Q: The target is ribosomal RNA large subunit methyltransferase E from Candidatus Kentron sp. TC.

Target sequence: MRASNSNPYRTTSRRNDPFVKKAKEAGYRSRAAYKLLEIDQRDHLFRLGDTVVDLGAAPGGWSQVAKEKIGKKGLVIAIDMLPIKPIHGVVSLKGDMRDRRMQNQILELLAGDAARVVISDMAPNISGSSVLDQPKILHVAESAFEAGIRFLAPGGDFLVKVFQGEGFDAFVSTVRCSFTKTHIRKPKASRPSSREVYILGLGLSSNA

Starting minibinder: VREREIEFDIGNKRYVLTIDDDDDKKTVTLRIEEKDDDDGSRTTIAVAVFDNDDDDDDDAELRRRLVIVLLRFLRSLA

A model of the two together, with the target as the first chain:
Amino acid sequence: MRASNSNPYRTTSRRNDPFVKKAKEAGYRSRAAYKLLEIDQRDHLFRLGDTVVDLGAAPGGWSQVAKEKIGKKGLVIAIDMLPIKPIHGVVSLKGDMRDRRMQNQILELLAGDAARVVISDMAPNISGSSVLDQPKILHVAESAFEAGIRFLAPGGDFLVKVFQGEGFDAFVSTVRCSFTKTHIRKPKASRPSSREVYILGLGLSSNA
Amino acid sequence: VREREIEFDIGNKRYVLTIDDDDDKKTVTLRIEEKDDDDGSRTTIAVAVFDNDDDDDDDAELRRRLVIVLLRFLRSLA
Repeated sequence: MRASNSNPYRTTSRRNDPFVKKAKEAGYRSRAAYKLLEIDQRDHLFRLGDTVVDLGAAPGGWSQVAKEKIGKKGLVIAIDMLPIKPIHGVVSLKGDMRDRRMQNQILELLAGDAARVVISDMAPNISGSSVLDQPKILHVAESAFEAGIRFLAPGGDFLVKVFQGEGFDAFVSTVRCSFTKTHIRKPKASRPSSREVYILGLGLSSNA
Repeated sequence: VREREIEFDIGNKRYVLTIDDDDDKKTVTLRIEEKDDDDGSRTTIAVAVFDNDDDDDDDAELRRRLVIVLLRFLRSLA
């Protein structure tokens, strides 16, 4: 989604969203940037010089935040099936992060510089039916976790969007088995009525 | 602003590497596109943008890292 032009899917209420306006004024491509900024402020996710992989990165708001926080010497690799308008200091790849060949290409590209942080703000298109939507949402989060484990260095950190509901507790348990610490975060930029939360896995275990 | 294009084949697929050197912004954009032989359309599969300011050592280091990453990506297409 482009940050500057009208979107035929937008409603009047979305145009008045204070985080959308804030994102435009700050040059972020998406209000989602403020969710990541809040999590980083609390949990100190990004460090100078980090290598970060952003799964499902389009339009690029999270990659913008990551690049700002890791500094000039840090590296962000952004991947999405959708095109990503180029971001200064970011390598953008077009592809399906679930594809094993694409994952192998990313591993080669990382060679010796395994990611310290993997982030994912992916969600499927929702139908409005919880019966149809929840399995898709969970599947996307599970796919991001499986790919992320392959890219992360030992001791690395993982952040993924997920929705509370059926299968959520089992997914959290899976993340807890792989990381030293696990937190569930609800950013203020997320609507209180939304089931959206973020699972933060800190310190990928060597035995994962 | 200067743009150079290099076409090349890896296996049965054709690619275009574009190097877009913008002297006014002091940036370089490296873009790799897959080219459809039938209609000539191009799909961007990788892109990196970096500063090309020879007076800044940190910009030179980032440039080197981003170029190395894209070269690794090119090798992975084989």

A: The structures and outcomes discussed here are all computed predictions, not measurements.

Q: The starting design is our reference. Binder V47, on strand 4, touches target P86 and S92 and forms a backbone hydrogen bond with S92. Which way does V47F move binding?

A: Predicted binding stays about level, so the reference stands. Phenylalanine keeps the same contacts, and its larger ring finds no new partner.

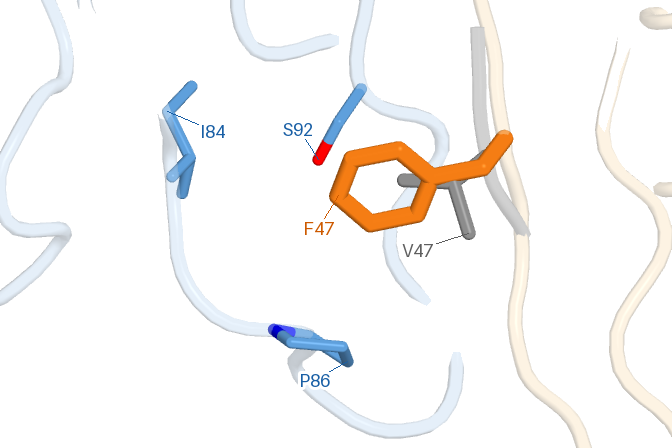
V47F beside target I84, P86 and S92, with the old side chain gray, the new one orange and target residues blue. The close-ups each come from a single predicted structure, whose polar contacts are dashed; the text counts only contacts that most of the models share.

Q: Is V47T, which puts a hydroxyl beside target P86 and S92, worth pursuing?

A: Not for predicted binding, which is about unchanged. Threonine keeps only the backbone bond to target S92, while binder V49 and L62 gain contact with target I87 and G89, respectively. That bond needs no particular side chain, which may explain why both replacements are tolerated.

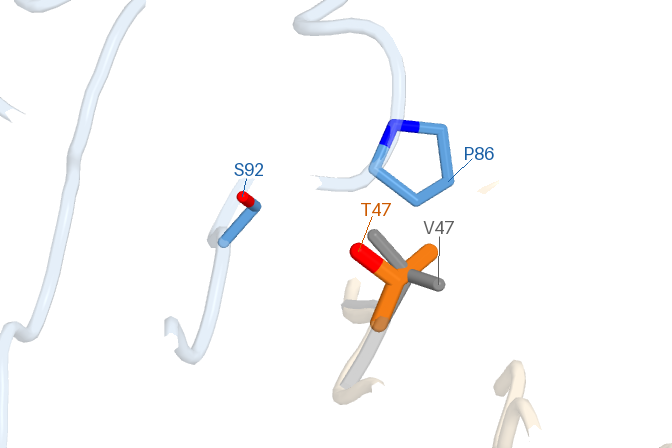
V47T beside target P86 and S92.

Q: L66, on the binder's helix, rests against target G89. Does L66F make the binder stickier?

A: No, it is modelled as about equally sticky, and leucine stays. The ring reaches target V91 as well as G89, and binder S76 meets target E108, but binder V69 loses target L109. The gains and the loss may cancel.

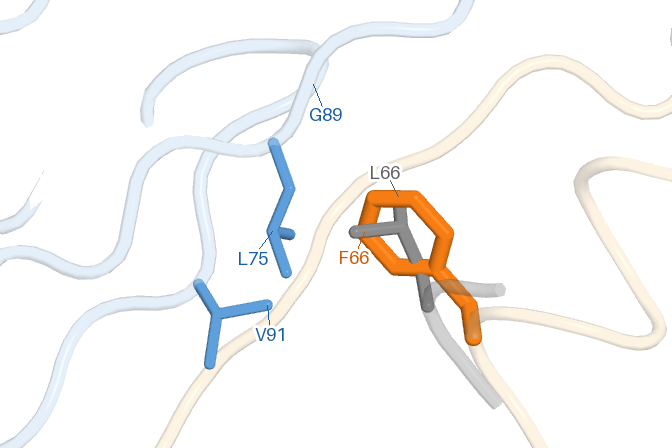
L66F with target L75, G89 and V91.

Q: Binder R65, also on the helix, lies against target L75 and hydrogen-bonds to the backbone of target K73. Where does R65L take binding?

A: In no clear direction, by prediction, so the reference holds. Leucine gives up the hydrogen bond but still touches target L75, and binder S76 gains target E108. Nonpolar contact may be enough here.

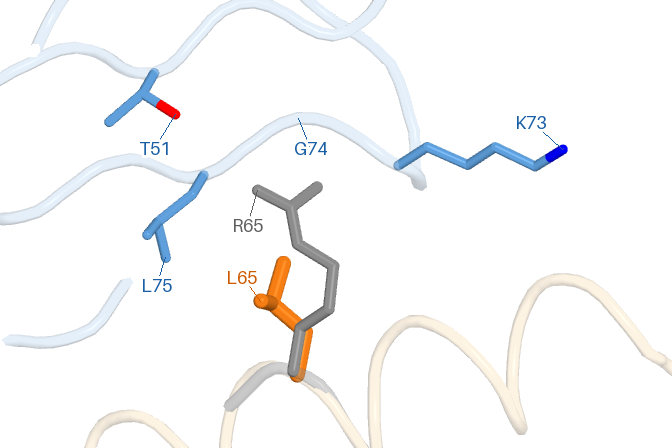
R65L with target T51, K73, G74 and L75.

Q: On the binder's helix, E61 has no lasting target contact, while V69 touches target V91 and L109. Is E61D with V69Y worth pursuing?

A: No, it is predicted to bind worse and is set aside. Binder D61 remains unengaged, and S76 gains target E108. Tyrosine keeps target L109 but trades V91 for L75. A bulky, polar-tipped ring may fit this hydrophobic patch poorly, though neither change is tested alone.

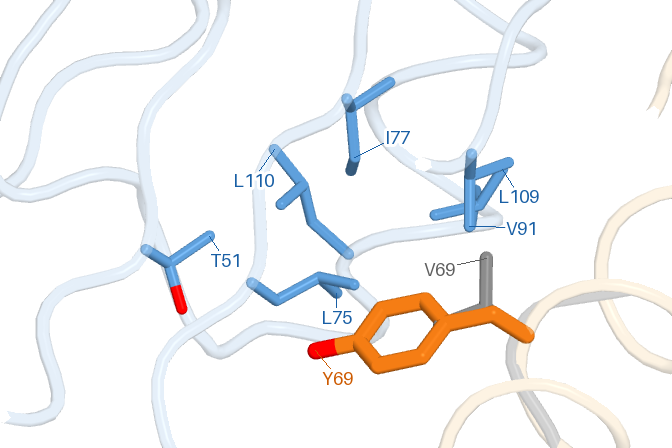
V69Y among target T51, L75, I77, V91, L109 and L110.

Q: On binder strand 4, I45 pairs backbones with target K94, and D51 touches and hydrogen-bonds to target H88. On the helix, D59 forms a salt bridge with target K72, and L62 grazes target K67, K72, G74 and G89. Do I45S, D51R, D59Q and L62D together make the binder stickier?

A: No, the prediction is less sticky, so none is kept. Binder S45 retains the backbone bond and D62 gains a salt bridge to target K67, but Q59 loses its bridge and R51 touches target H88 without a hydrogen bond. Binder T27 and S76 gain contacts, while T43 and V47 lose packing against target K94 and S92. The lost interactions may outweigh the new ones, but no single change can be blamed.

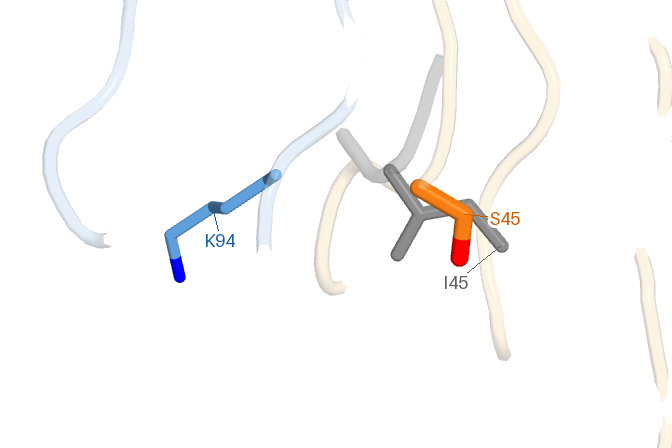
I45S beside target K94.

Q: Binder V49, on strand 4, touches target H88 and pairs backbones with target G89. Which way does V49L move binding?

A: Upward: predicted binding improves, and this variant becomes the reference. Leucine keeps both interactions and also reaches target P86 and I87, so its extra length probably covers this loop better. The gain comes even though binder A48 loses target V91 and binder K13 nears the target's like-charged R101.

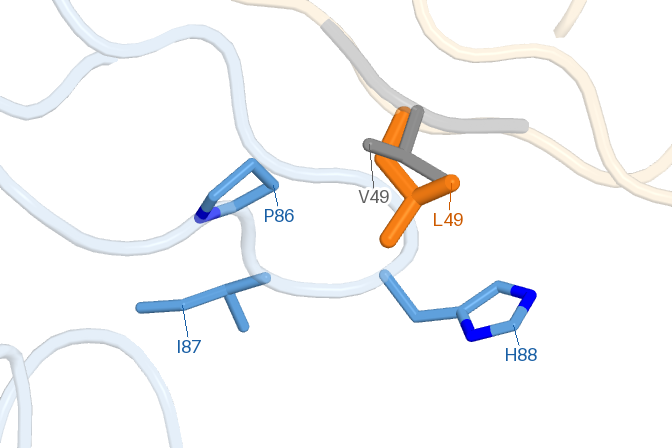
V49L with target P86, I87 and H88.

Q: Binder V47 still meets target P86 and S92, and binder D51 hydrogen-bonds to target H88. Is V47T with D51N worth pursuing?

A: Yes, it is predicted to bind better, and both changes enter the reference. Asparagine keeps the bond to target H88 and adds a backbone hydrogen bond and close contact there. Threonine retains just its backbone bond, while binder T29 meets target P86. V47T alone was neutral, which hints at a role for asparagine, but that was before V49L, so the credit stays with the pair.

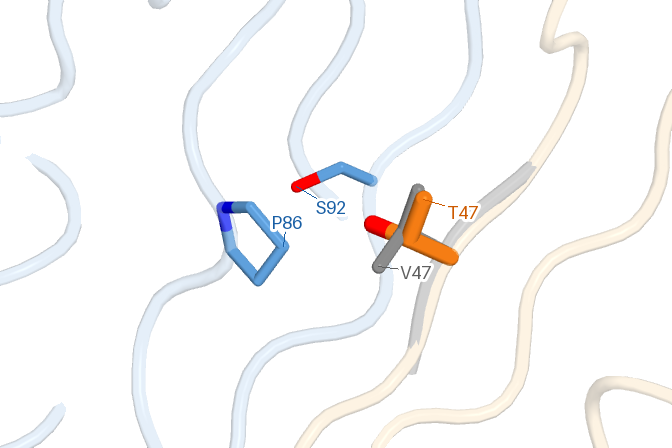
V47T with target P86 and S92.

Q: L62, on the binder's helix, only brushes target K67, K72, G74, H88 and G89. Does L62Q make the binder stickier?

A: Yes, it is modelled as stickier and becomes the reference. Glutamine hydrogen-bonds to the backbone of target K72, so its amide probably suits this loop by offering a bond that leucine's side chain cannot. Elsewhere, binder T47 gains target P86 and binder S76 loses target E108.

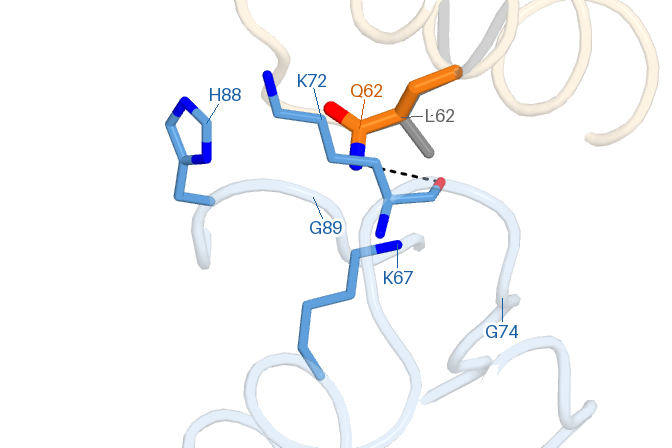
L62Q among target K67, K72, G74, H88 and G89.

Q: Binder loop residues G11, N12 and D53 have no persistent target partners. Binder R65 now hydrogen-bonds to target T51 and the K73 backbone, and touches L75. Where do G11A, N12G, D53N and R65L together take binding?

A: Computed binding improves, and all four carry forward. Leucine keeps target L75 and sheds both hydrogen bonds, while binder Q62 and S76 settle against target K72 and E108, respectively. The contacts do not clearly explain the gain, and R65L alone was neutral earlier.

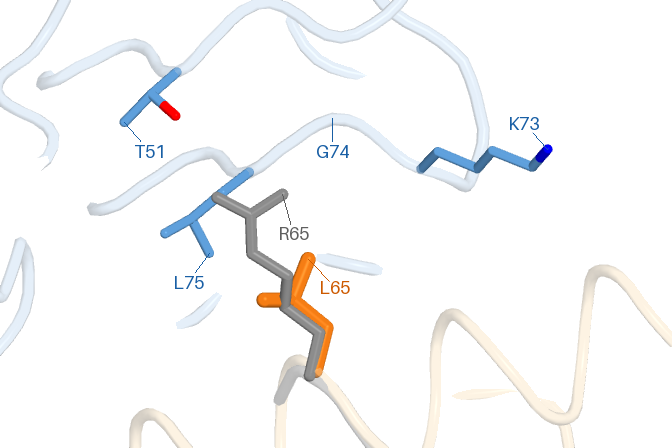
R65L beside target T51, K73, G74 and L75.

Q: Binder E3, on strand 1, makes no regular target contact. Binder L49 covers target P86, I87 and H88 and pairs backbones with G89. Is E3I with L49K worth pursuing?

A: Not for binding, which is predicted to be much the same, so the reference stays. Isoleucine finds no partner, and lysine preserves leucine's contacts, probably because its long hydrocarbon stem can cover the same loop.

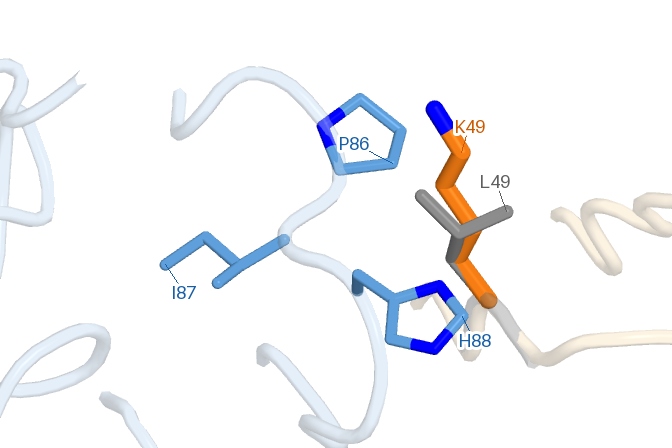
L49K with target P86, I87 and H88.

Q: Binder K13, on strand 2, has no stable target contact in the reference. Does K13R make the binder stickier?

A: No, it is expected to be about as sticky and is not kept. Arginine lies near target R101, also positive, with no evident penalty.

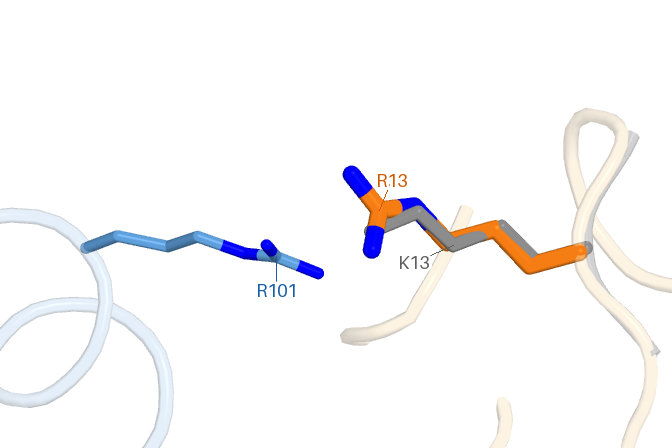
K13R beside target R101.

Q: F73, on the binder's helix, lies against target L93 and L109. Which way does F73P move binding?

A: Sharply downward in the prediction, so phenylalanine stays. The variant cannot be placed reliably on the target, leaving no new contacts to interpret. Proline removes the aromatic ring and lacks the backbone NH that helices rely on, so it may damage both the packing and the helix.

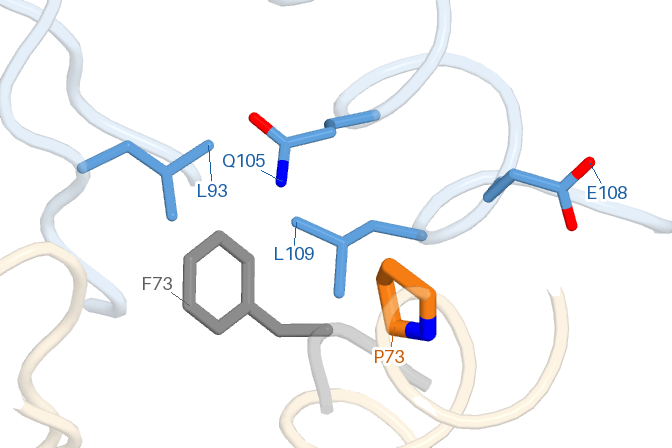
F73P with target L93, Q105, E108 and L109.

Q: Binder D58, early in the helix, touches target K72. Is D58E worth pursuing?

A: Not for predicted binding, which hardly moves, so the reference holds. Glutamate keeps the negative charge but only skims target K72, suggesting that a close fit matters little here.

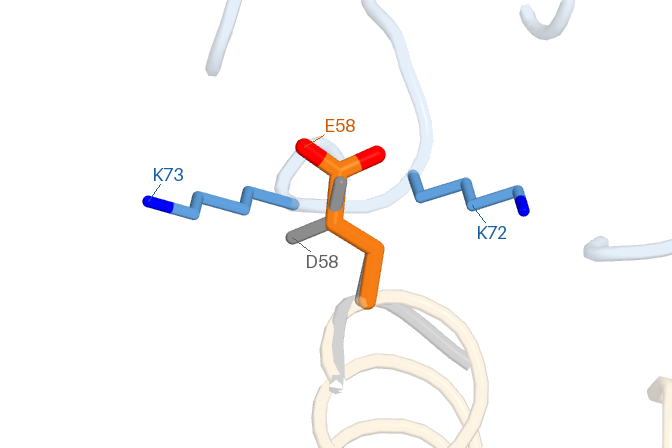
D58E beside target K72 and K73.

Q: Binder L49 spans target P86, I87 and H88 and bonds to the G89 backbone. R72, on the binder's helix, touches target L109 and A111 and hydrogen-bonds to the L109 backbone. Do L49N and R72W make the binder stickier?

A: No, it is modelled as far less sticky, and neither is kept. Asparagine adds a hydrogen bond to target H88 but loses P86. Tryptophan still touches target L109 but loses the hydrogen bond and A111, and binder S76 leaves target E108. Either change, or both, could be responsible.

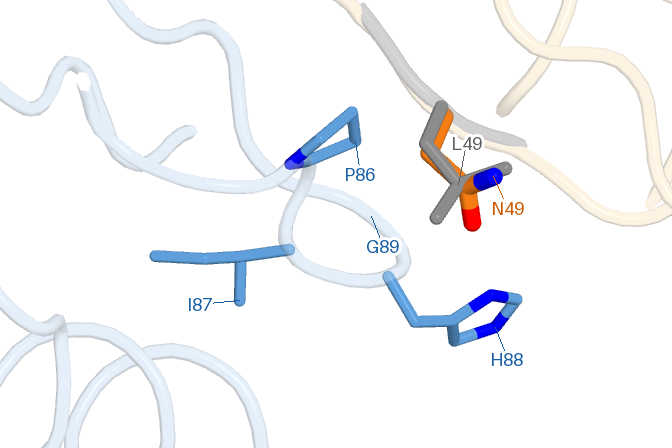
L49N with target P86, I87, H88 and G89.

Q: Which design is best overall?

A: The reference carrying G11A, N12G, V47T, V49L, D51N, D53N, L62Q and R65L. It is predicted to bind far better than the start, with a confidently modelled interface.

Its sequence: VREREIEFDIAGKRYVLTIDDDDDKKTVTLRIEEKDDDDGSRTTIATALFNNNDDDDDDAEQRRLLVIVLLRFLRSLA

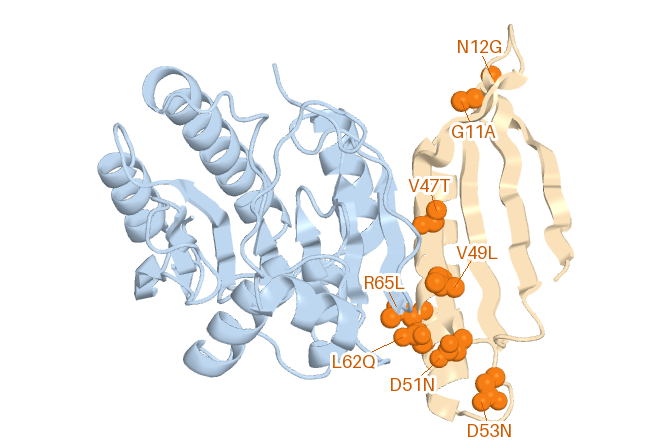
The final complex, with the target pale blue, the binder pale orange and side chains that differ from the start as orange spheres.

Q: What does this target want from a binder?

A: The predictions favor a strand whose positions 45, 47 and 49 pair backbones with target K94, S92 and G89. Binder position 47 tolerates valine, threonine or phenylalanine. Position 49 does best with a side chain long enough to cover target P86 through H88, such as leucine or apparently lysine.

Along the binder's helix, they favor hydrophobic residues at 65, 66, 69 and 73, facing target L75, V91, L93 and L109. Polar groups flank that patch: binder Q62 and R72 hydrogen-bond to the target backbone, while acidic D56, D59 and E61 form salt bridges with target K72 or K73.

They argue most directly against proline at binder position 73. Tyrosine at 69, asparagine at 49, tryptophan at 72 and removing the polar interactions at 51 and 59 also look risky, though each appears only alongside other changes.